# Side-chain replacements in a minibinder against phosphinothricin acetyltransferase

The starting design is a 66-residue helical minibinder, modelled against a largely helical patch of bacterial phosphinothricin acetyltransferase.

Target sequence: MTSISPSPNSPSTSASTNLTLRPIGPNDAAAILQIYQEGIDTGNATFTAQAPDWTGWDQGHLQSCRIAALLSGEIVGWAALSAYSSRDVYRGVAELSIYITSSAKGQHVGSQLMGRLVEASEQEGFWTLQAGIFTDNAASIRLHEKFGFRCVGVREKIAKMSNGPQKGCWRDVALYERRSSTIGQ

Starting design: MDPFERFLSTPEGRRIYEAFERVQPPASARQYVRGKARRAAARGESEASVLRQLRKALREFERAAQ

A model of the two together, with the target as the first chain:
């Protein structure tokens, strides 16, 4: 399950300096897990109650398409893919995750991460990306729609939050998909 | 007092924080350890529990840095 950390939907400025993107490396582990936990704590990114340890994160995400976003040399967000299925017929289908620290909202980090992730996924042969998004996470929905994702359905009250501000609440999850126009044609 | 500052006020807390700075960039180590300390305080977890979690994480980061 993936989603952007919630933020106000207003970009604060168009001036973003020193934003860079690069592959995730082992020195990023603490930053990746902390940003993931910040997203979990919002209660609007995932059903997951606690970020995994690094071994869990590393095993849970594909080795390819691991992207860090940096502002002034500090990691402020990340994106990665998970396999949709172990069945070979689905080898070109992946679920995505994007997480951005709250202090970096409004600086186009989500758009930069998503654009690079889509590009990298196509270079790696993925023809479909999927995202599960809480229906009330408007910022994440807008970001995904901006990059050509479409809603294929809503899973009504699919699970109950076990922690956070919405503990005990059943949540609706919208399934979004993007089909590459070039890969798997 | 901020739970992170309280954690660093002990010799054991300071030692493990310094170990994190040796295997992760200092800003990342600070944010990670601070986040753990603050979340543990909000959940009423003991300092011993926080130390156990951080020692486990440190071993993971050391392996990742090989």
């Amino acid at each position: 399950m993936t989603s952007i950390s919630p933020s106000p939907n207003s970009p604060s400025t168009s001036a973003s300096t020193n934003l860079t993107l690069r592959p995730i490396g082992p020195n990023d582990a603490a930053a990746i897990l902390q940003i993931y936990q910040e997203g979990i704590d919002t209660g609007n990114a995932t059903f997951t109650a606690q970020a995994p340890d690094w071994t869990g994160w590393d095993q849970g995400h594909l080795q390819s398409c691991r992207i860090a976003a940096l502002l002034s040399g500090e990691i402020v967000g990340w994106a990665a893919l998970s396999a949709y299925s172990s069945r070979d017929v689905y080898r070109g289908v992946a679920e995505l995750s994007i997480y951005i620290t709250s202090s970096a909202k409004g600086q186009h980090v989500g758009s930069q991460l998503m654009g690079r992730l889509v590009e990298a996924s196509e270079q790696e042969g993925f023809w479909t990306l999927q995202a599960g998004i809480f229906t009330d996470n408007a910022a994440s929905i807008r970001l995904h729609e901006k990059f050509g994702f479409r809603c294929v359905g809503v899973r009504e009250k699919i699970a109950k939050m076990s922690n956070g501000p919405q503990k005990g609440c059943w949540r609706d999850v919208a399934l979004y998909e993007r089909r590459s126009s070039t890969i798997g044609q | 007092m901020d739970p992170f500052e309280r954690f660093l006020s002990t010799p054991e807390g300071r030692r493990i924080y310094e170990a994190f700075e040796r295997v992760q960039p200092p800003a990342s180590a600070r944010q990670y350890v601070r986040g753990k300390a603050r979340r543990a305080a909000a959940r009423g977890e003991s300092e011993a529990s926080v130390l156990r979690q951080l020692r486990k994480a440190l071993r993971e980061f050391e392996r990742a840095a090989q």

The binder's Tyr32 (helix 3) and Phe61 (helix 4) rest on target Ala30 and Leu33, with Phe61 also reaching target Ala29 and Trp54. Polar contacts surround them: binder Gln24 and Glu60 make hydrogen bonds, while binder Arg39 and Lys56 pair with target Asp41 and Asp53, respectively. All structures and binding outcomes here are computed, and none has been checked by experiment.

## R39S

The R39S mutant is predicted to bind far worse than the starting design. Binder Arg39, in helix 3, hydrogen-bonds to target Gln34, lies against Gln37 and forms a salt bridge with Asp41. Serine is uncharged and probably too short to reach these partners, and the mutant has no reliable placement.

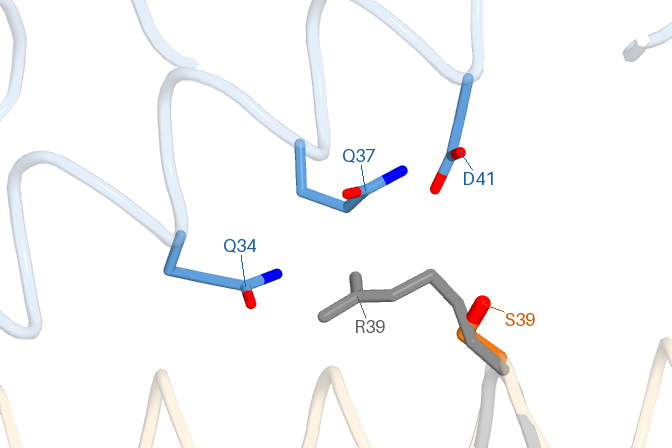
R39S beside target Gln34, Gln37 and Asp41, with the old side chain gray, the new one orange and target residues blue. The close-ups each come from a single predicted structure, whose polar contacts are dashed; some don't hold up in repeat predictions, and the text doesn't count them.

## K36V

K36V looks like a worse binder than the current lead in the prediction. Binder Lys36, in helix 3, only grazes target Gln50, and valine makes no lasting contact. The salt bridge from binder Arg39 to target Asp41 also disappears, so the cost may be indirect.

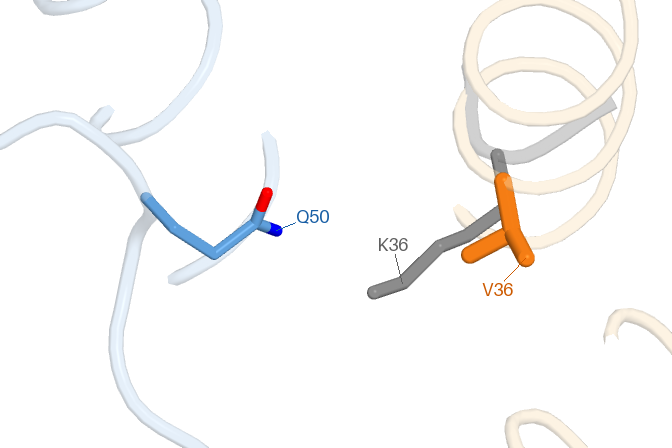
K36V near target Gln50.

## Q24Y

In short, the prediction for Q24Y is far worse. From a binder loop, Gln24 hydrogen-bonds to the backbone of target Pro26, Ala29 and Ala30 and leans on Asn27 and Ala30. With tyrosine the binder finds no convincing position, perhaps because the ring is too bulky so near the target backbone.

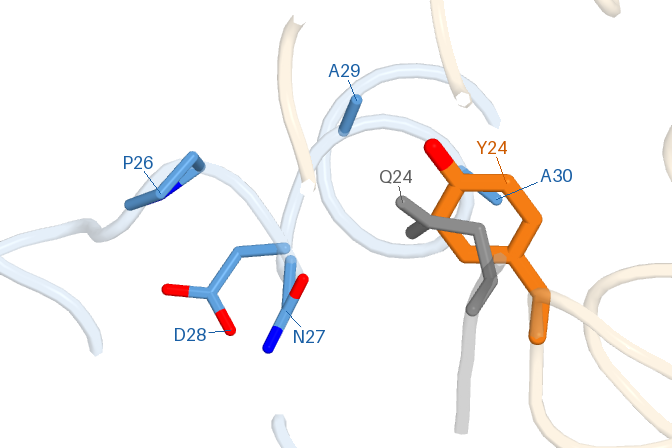
Q24Y with the target stretch from Pro26 to Ala30.

## R39T/E60N

For R39T/E60N, the modelled interface is far worse. The binder gives up Arg39 together with Glu60 in helix 4, which hydrogen-bonds to target Thr55 but sits near the like-charged Asp53. Asparagine might ease that repulsion, yet no dependable complex emerges. Losing the arginine could be explanation enough, though the two effects are not separated.

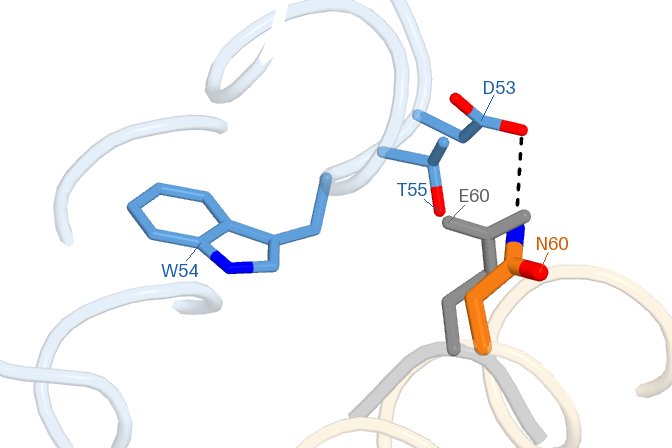
E60N beside target Asp53, Trp54 and Thr55.

## F61L

F61L is computed to be a far worse binder than the current lead. Binder Phe61 covers the nonpolar patch of target Ala29, Ala30, Leu33 and Trp54. Leucine is also hydrophobic but leaves the docking uncertain, suggesting that the patch needs the breadth of a flat ring.

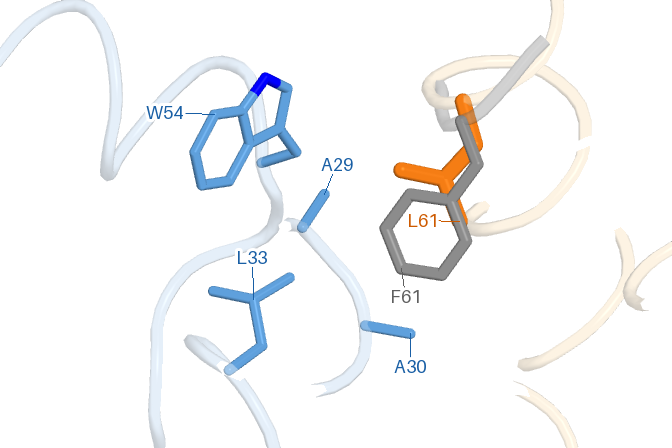
F61L against target Ala29, Ala30, Leu33 and Trp54.

## Q24S/A27R

In a word, the predicted result for Q24S/A27R is better. In the binder loop, Ser24 loses glutamine's hydrogen bonds and only brushes target Asn27 and Ala30, while binder Pro25 stops packing against that asparagine. Binder Arg27 now lies against target Glu74, which alanine hardly reached. A positive charge near this acid plausibly helps, but neither replacement is tested alone. The double mutant becomes the current lead.

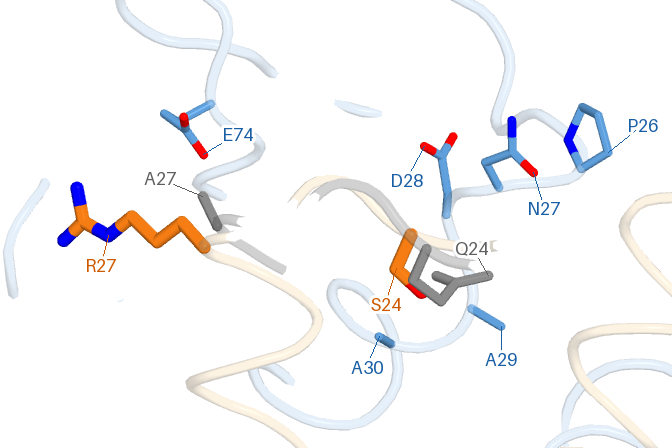
Q24S/A27R with target Pro26 through Ala30 and Glu74.

## F61L/A64R

The F61L/A64R mutant is expected to bind far worse than the new lead. It removes the binder's Phe61 ring and puts a long, charged side chain at Ala64 in helix 4, which skims target Pro26 and Trp54. No clear binding position results, as with F61L alone, so the arginine's own effect is unknown.

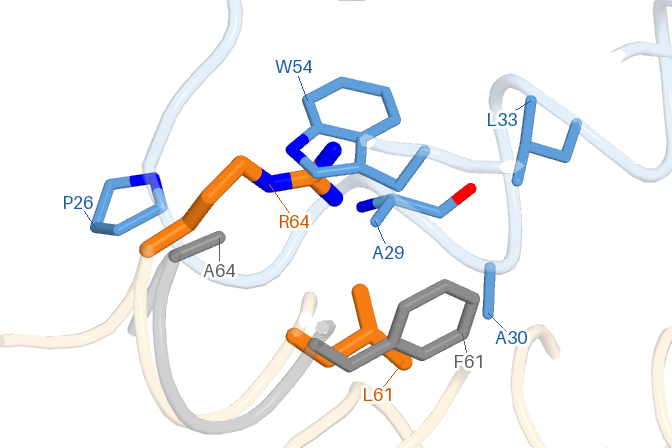
F61L/A64R laid onto the earlier design's pose, near target Pro26, Leu33 and Trp54.

## A65Y

A65Y looks far weaker than the current lead when modelled. Binder Ala65, near the end of helix 4, lightly touches target Pro26 and Asn27. The mutant cannot be placed with confidence, possibly because this target loop leaves little room for a ring.

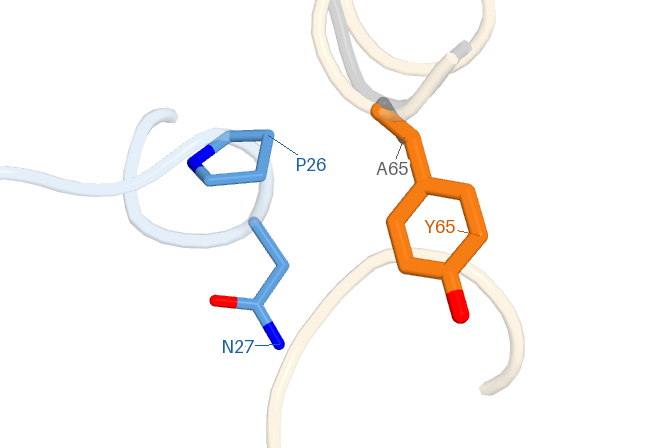
A65Y beside target Pro26 and Asn27.

## Y32S

The computed verdict on Y32S is far worse. Binder Tyr32 packs against target Ala30 and Leu33, and serine offers almost none of that surface. The mutant has no settled position, consistent with the ring being part of the hydrophobic centre of the interface.

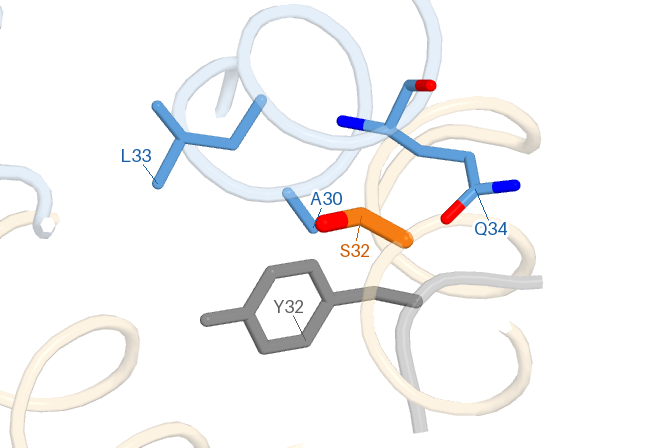
Y32S laid onto the earlier design's pose, with target Ala30, Leu33 and Gln34.

## V23N/R39S

For V23N/R39S, predicted binding is far worse. Binder Val23, in helix 2, has only a glancing contact with target Asn27, and in this lead binder Arg39 simply rests on target Gln37. The mutant yields no trustworthy complex. R39S was already damaging alone, so little can be concluded about V23N.

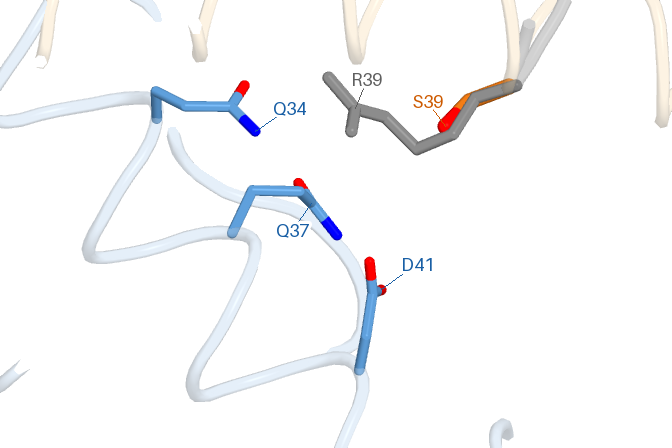
R39S laid onto the earlier design's pose, with target Gln34, Gln37 and Asp41.

## F61D

F61D is predicted to be a far poorer binder than the current lead. Aspartate replaces the binder's ring with a small charged group facing target Ala29, Ala30, Leu33 and Trp54. Burying a carboxylate on nonpolar surface is costly, which may add to the lost packing, and no reliable arrangement is found.

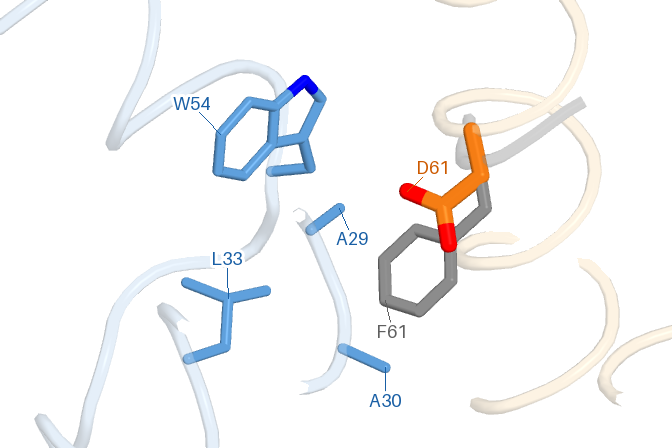
F61D laid onto the earlier design's pose, against target Ala29, Ala30, Leu33 and Trp54.

## Q31R

In a word, Q31R is better in the prediction. Binder Gln31, in helix 3, lies against target Gln34. Arginine reaches further, forming salt bridges with target Glu38 and Glu74 and hydrogen bonds with Thr101 and the Ile75 backbone. Its length and charge appear to suit this acidic region, and Q31R joins Q24S/A27R in the current lead.

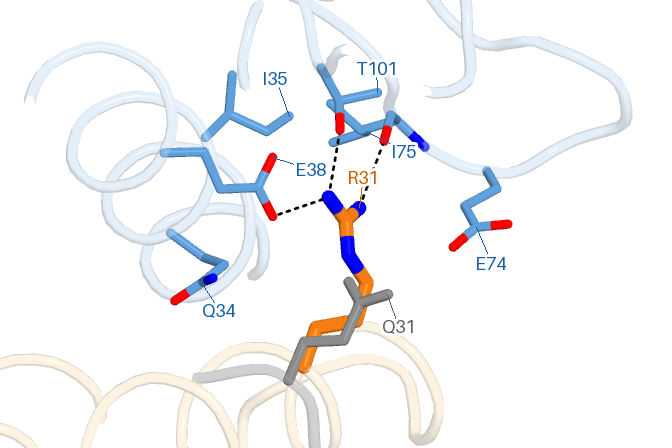
Q31R among target Gln34, Glu38, Glu74, Ile75 and Thr101.

## P26G

With P26G, the modelled interface is better. The binder's loop residue Pro26 has no persistent target contact, and glycine just brushes target Glu74. Binder Arg27 trades a salt bridge with that glutamate for a backbone hydrogen bond. Binder Pro25 regains its packing against target Asn27, and binder Glu60 gains a hydrogen bond to target Thr55. Glycine's flexibility may let the loop settle more favorably, and the replacement is carried forward.

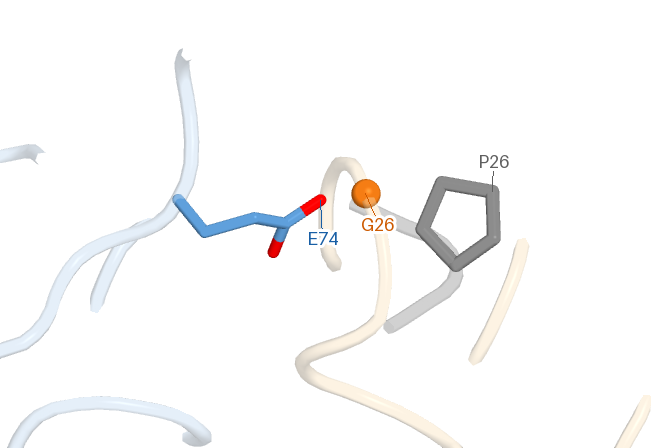
P26G near target Glu74, with the old binder laid onto the new pose.

## A64I

A64I is expected to be a worse binder than the current lead. Isoleucine packs against target Trp54, which alanine only skimmed, but binder Phe61 loses its own contact with that tryptophan. The larger side chain seems to compete with a more useful neighbour.

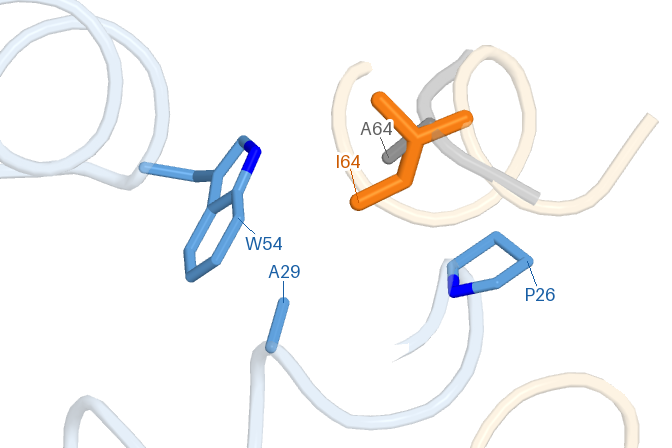
A64I beside target Pro26, Ala29 and Trp54.

## R39K

Put simply, the prediction for R39K is worse. Like arginine, the binder's lysine rests on target Gln37 and forms a salt bridge with Asp41. The contacts do not explain the drop, although arginine's broader charged group may hold these partners better.

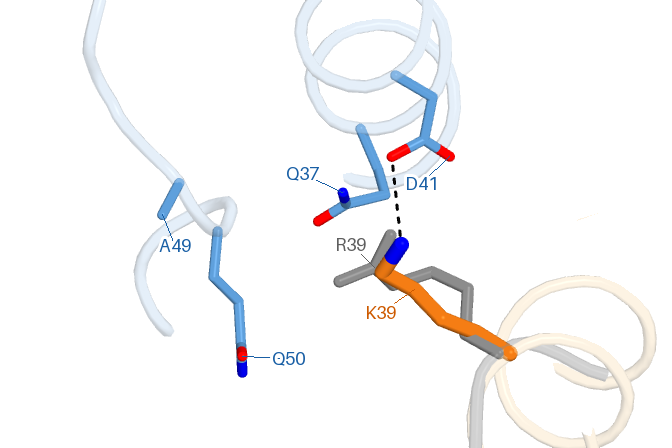
R39K with target Gln37, Asp41, Ala49 and Gln50.

## G26Y/R39N

The G26Y/R39N mutant is computed to bind far worse. It puts a bulky ring in the binder loop near target Glu74 and removes the charge that pairs with target Asp41. The binder's position becomes uncertain, and either replacement could be responsible.

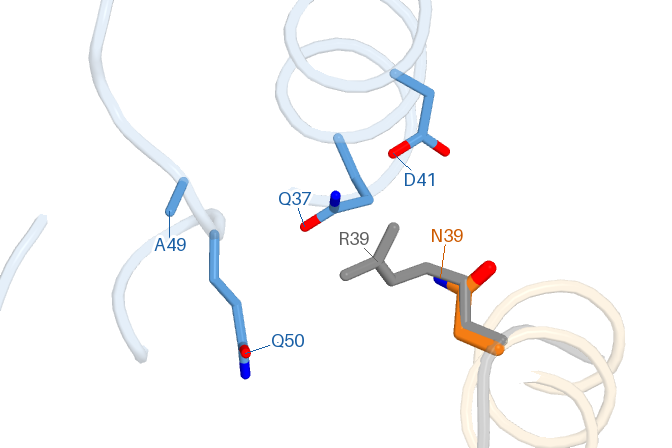
R39N laid onto the earlier design's pose, near target Gln37 and Asp41.

## V23M

V23M looks like a far worse binder than the current lead in the prediction. Valine and methionine at this binder position both make only faint contact with target Asn27, so the contacts leave this large loss unexplained.

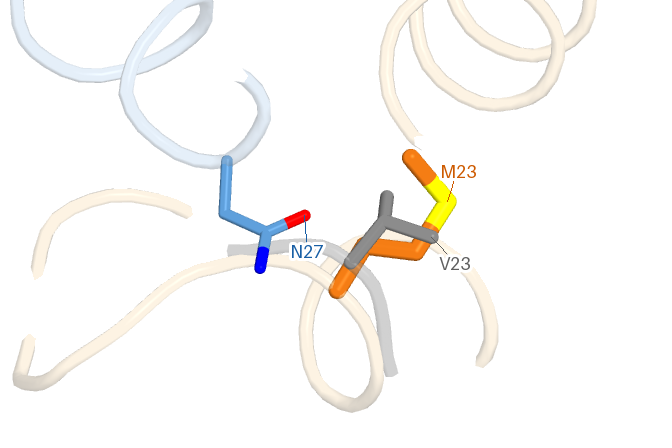
V23M beside target Asn27.

## The final design and what the target wants

The best design is Q24S/P26G/A27R/Q31R, which has a confidently modelled interface and is predicted to bind far better than the start.

Final sequence: MDPFERFLSTPEGRRIYEAFERVSPGRSARRYVRGKARRAAARGESEASVLRQLRKALREFERAAQ

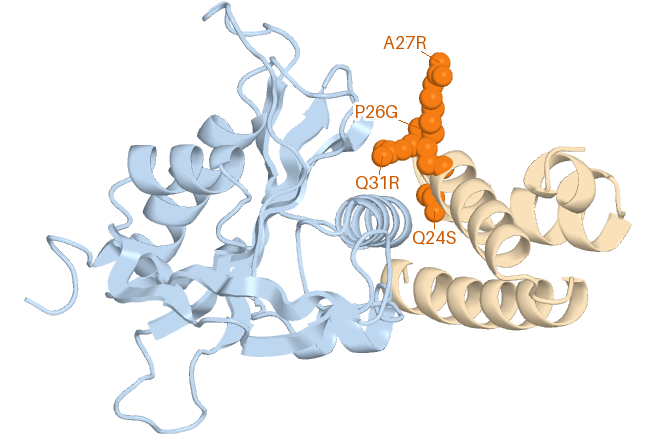
The final complex, with the target pale blue, the binder pale orange and side chains that differ from the start as orange spheres.

The predictions favor aromatic rings at binder positions 32 and 61, covering the nonpolar patch of target Ala29, Ala30, Leu33 and Trp54. Around it they favor long, positive side chains facing the target's acids: binder Arg31 at Glu38, and binder Arg39 at Asp41, where even lysine falls short. In the binder loop they favor Gly26, along with the Ser24/Arg27 pair that brings arginine against target Glu74. Binder Ser28, Arg43, Lys56 and Glu60 contact target Ala31, Gln50, Asp53 and Thr55, respectively, but none is tested alone.

The predictions argue against shrinking either aromatic residue or replacing Arg39. They also disfavor valine at binder position 36 and added bulk at 23, 24, 64 and 65. A residue that hardly touches the target is not necessarily free to change.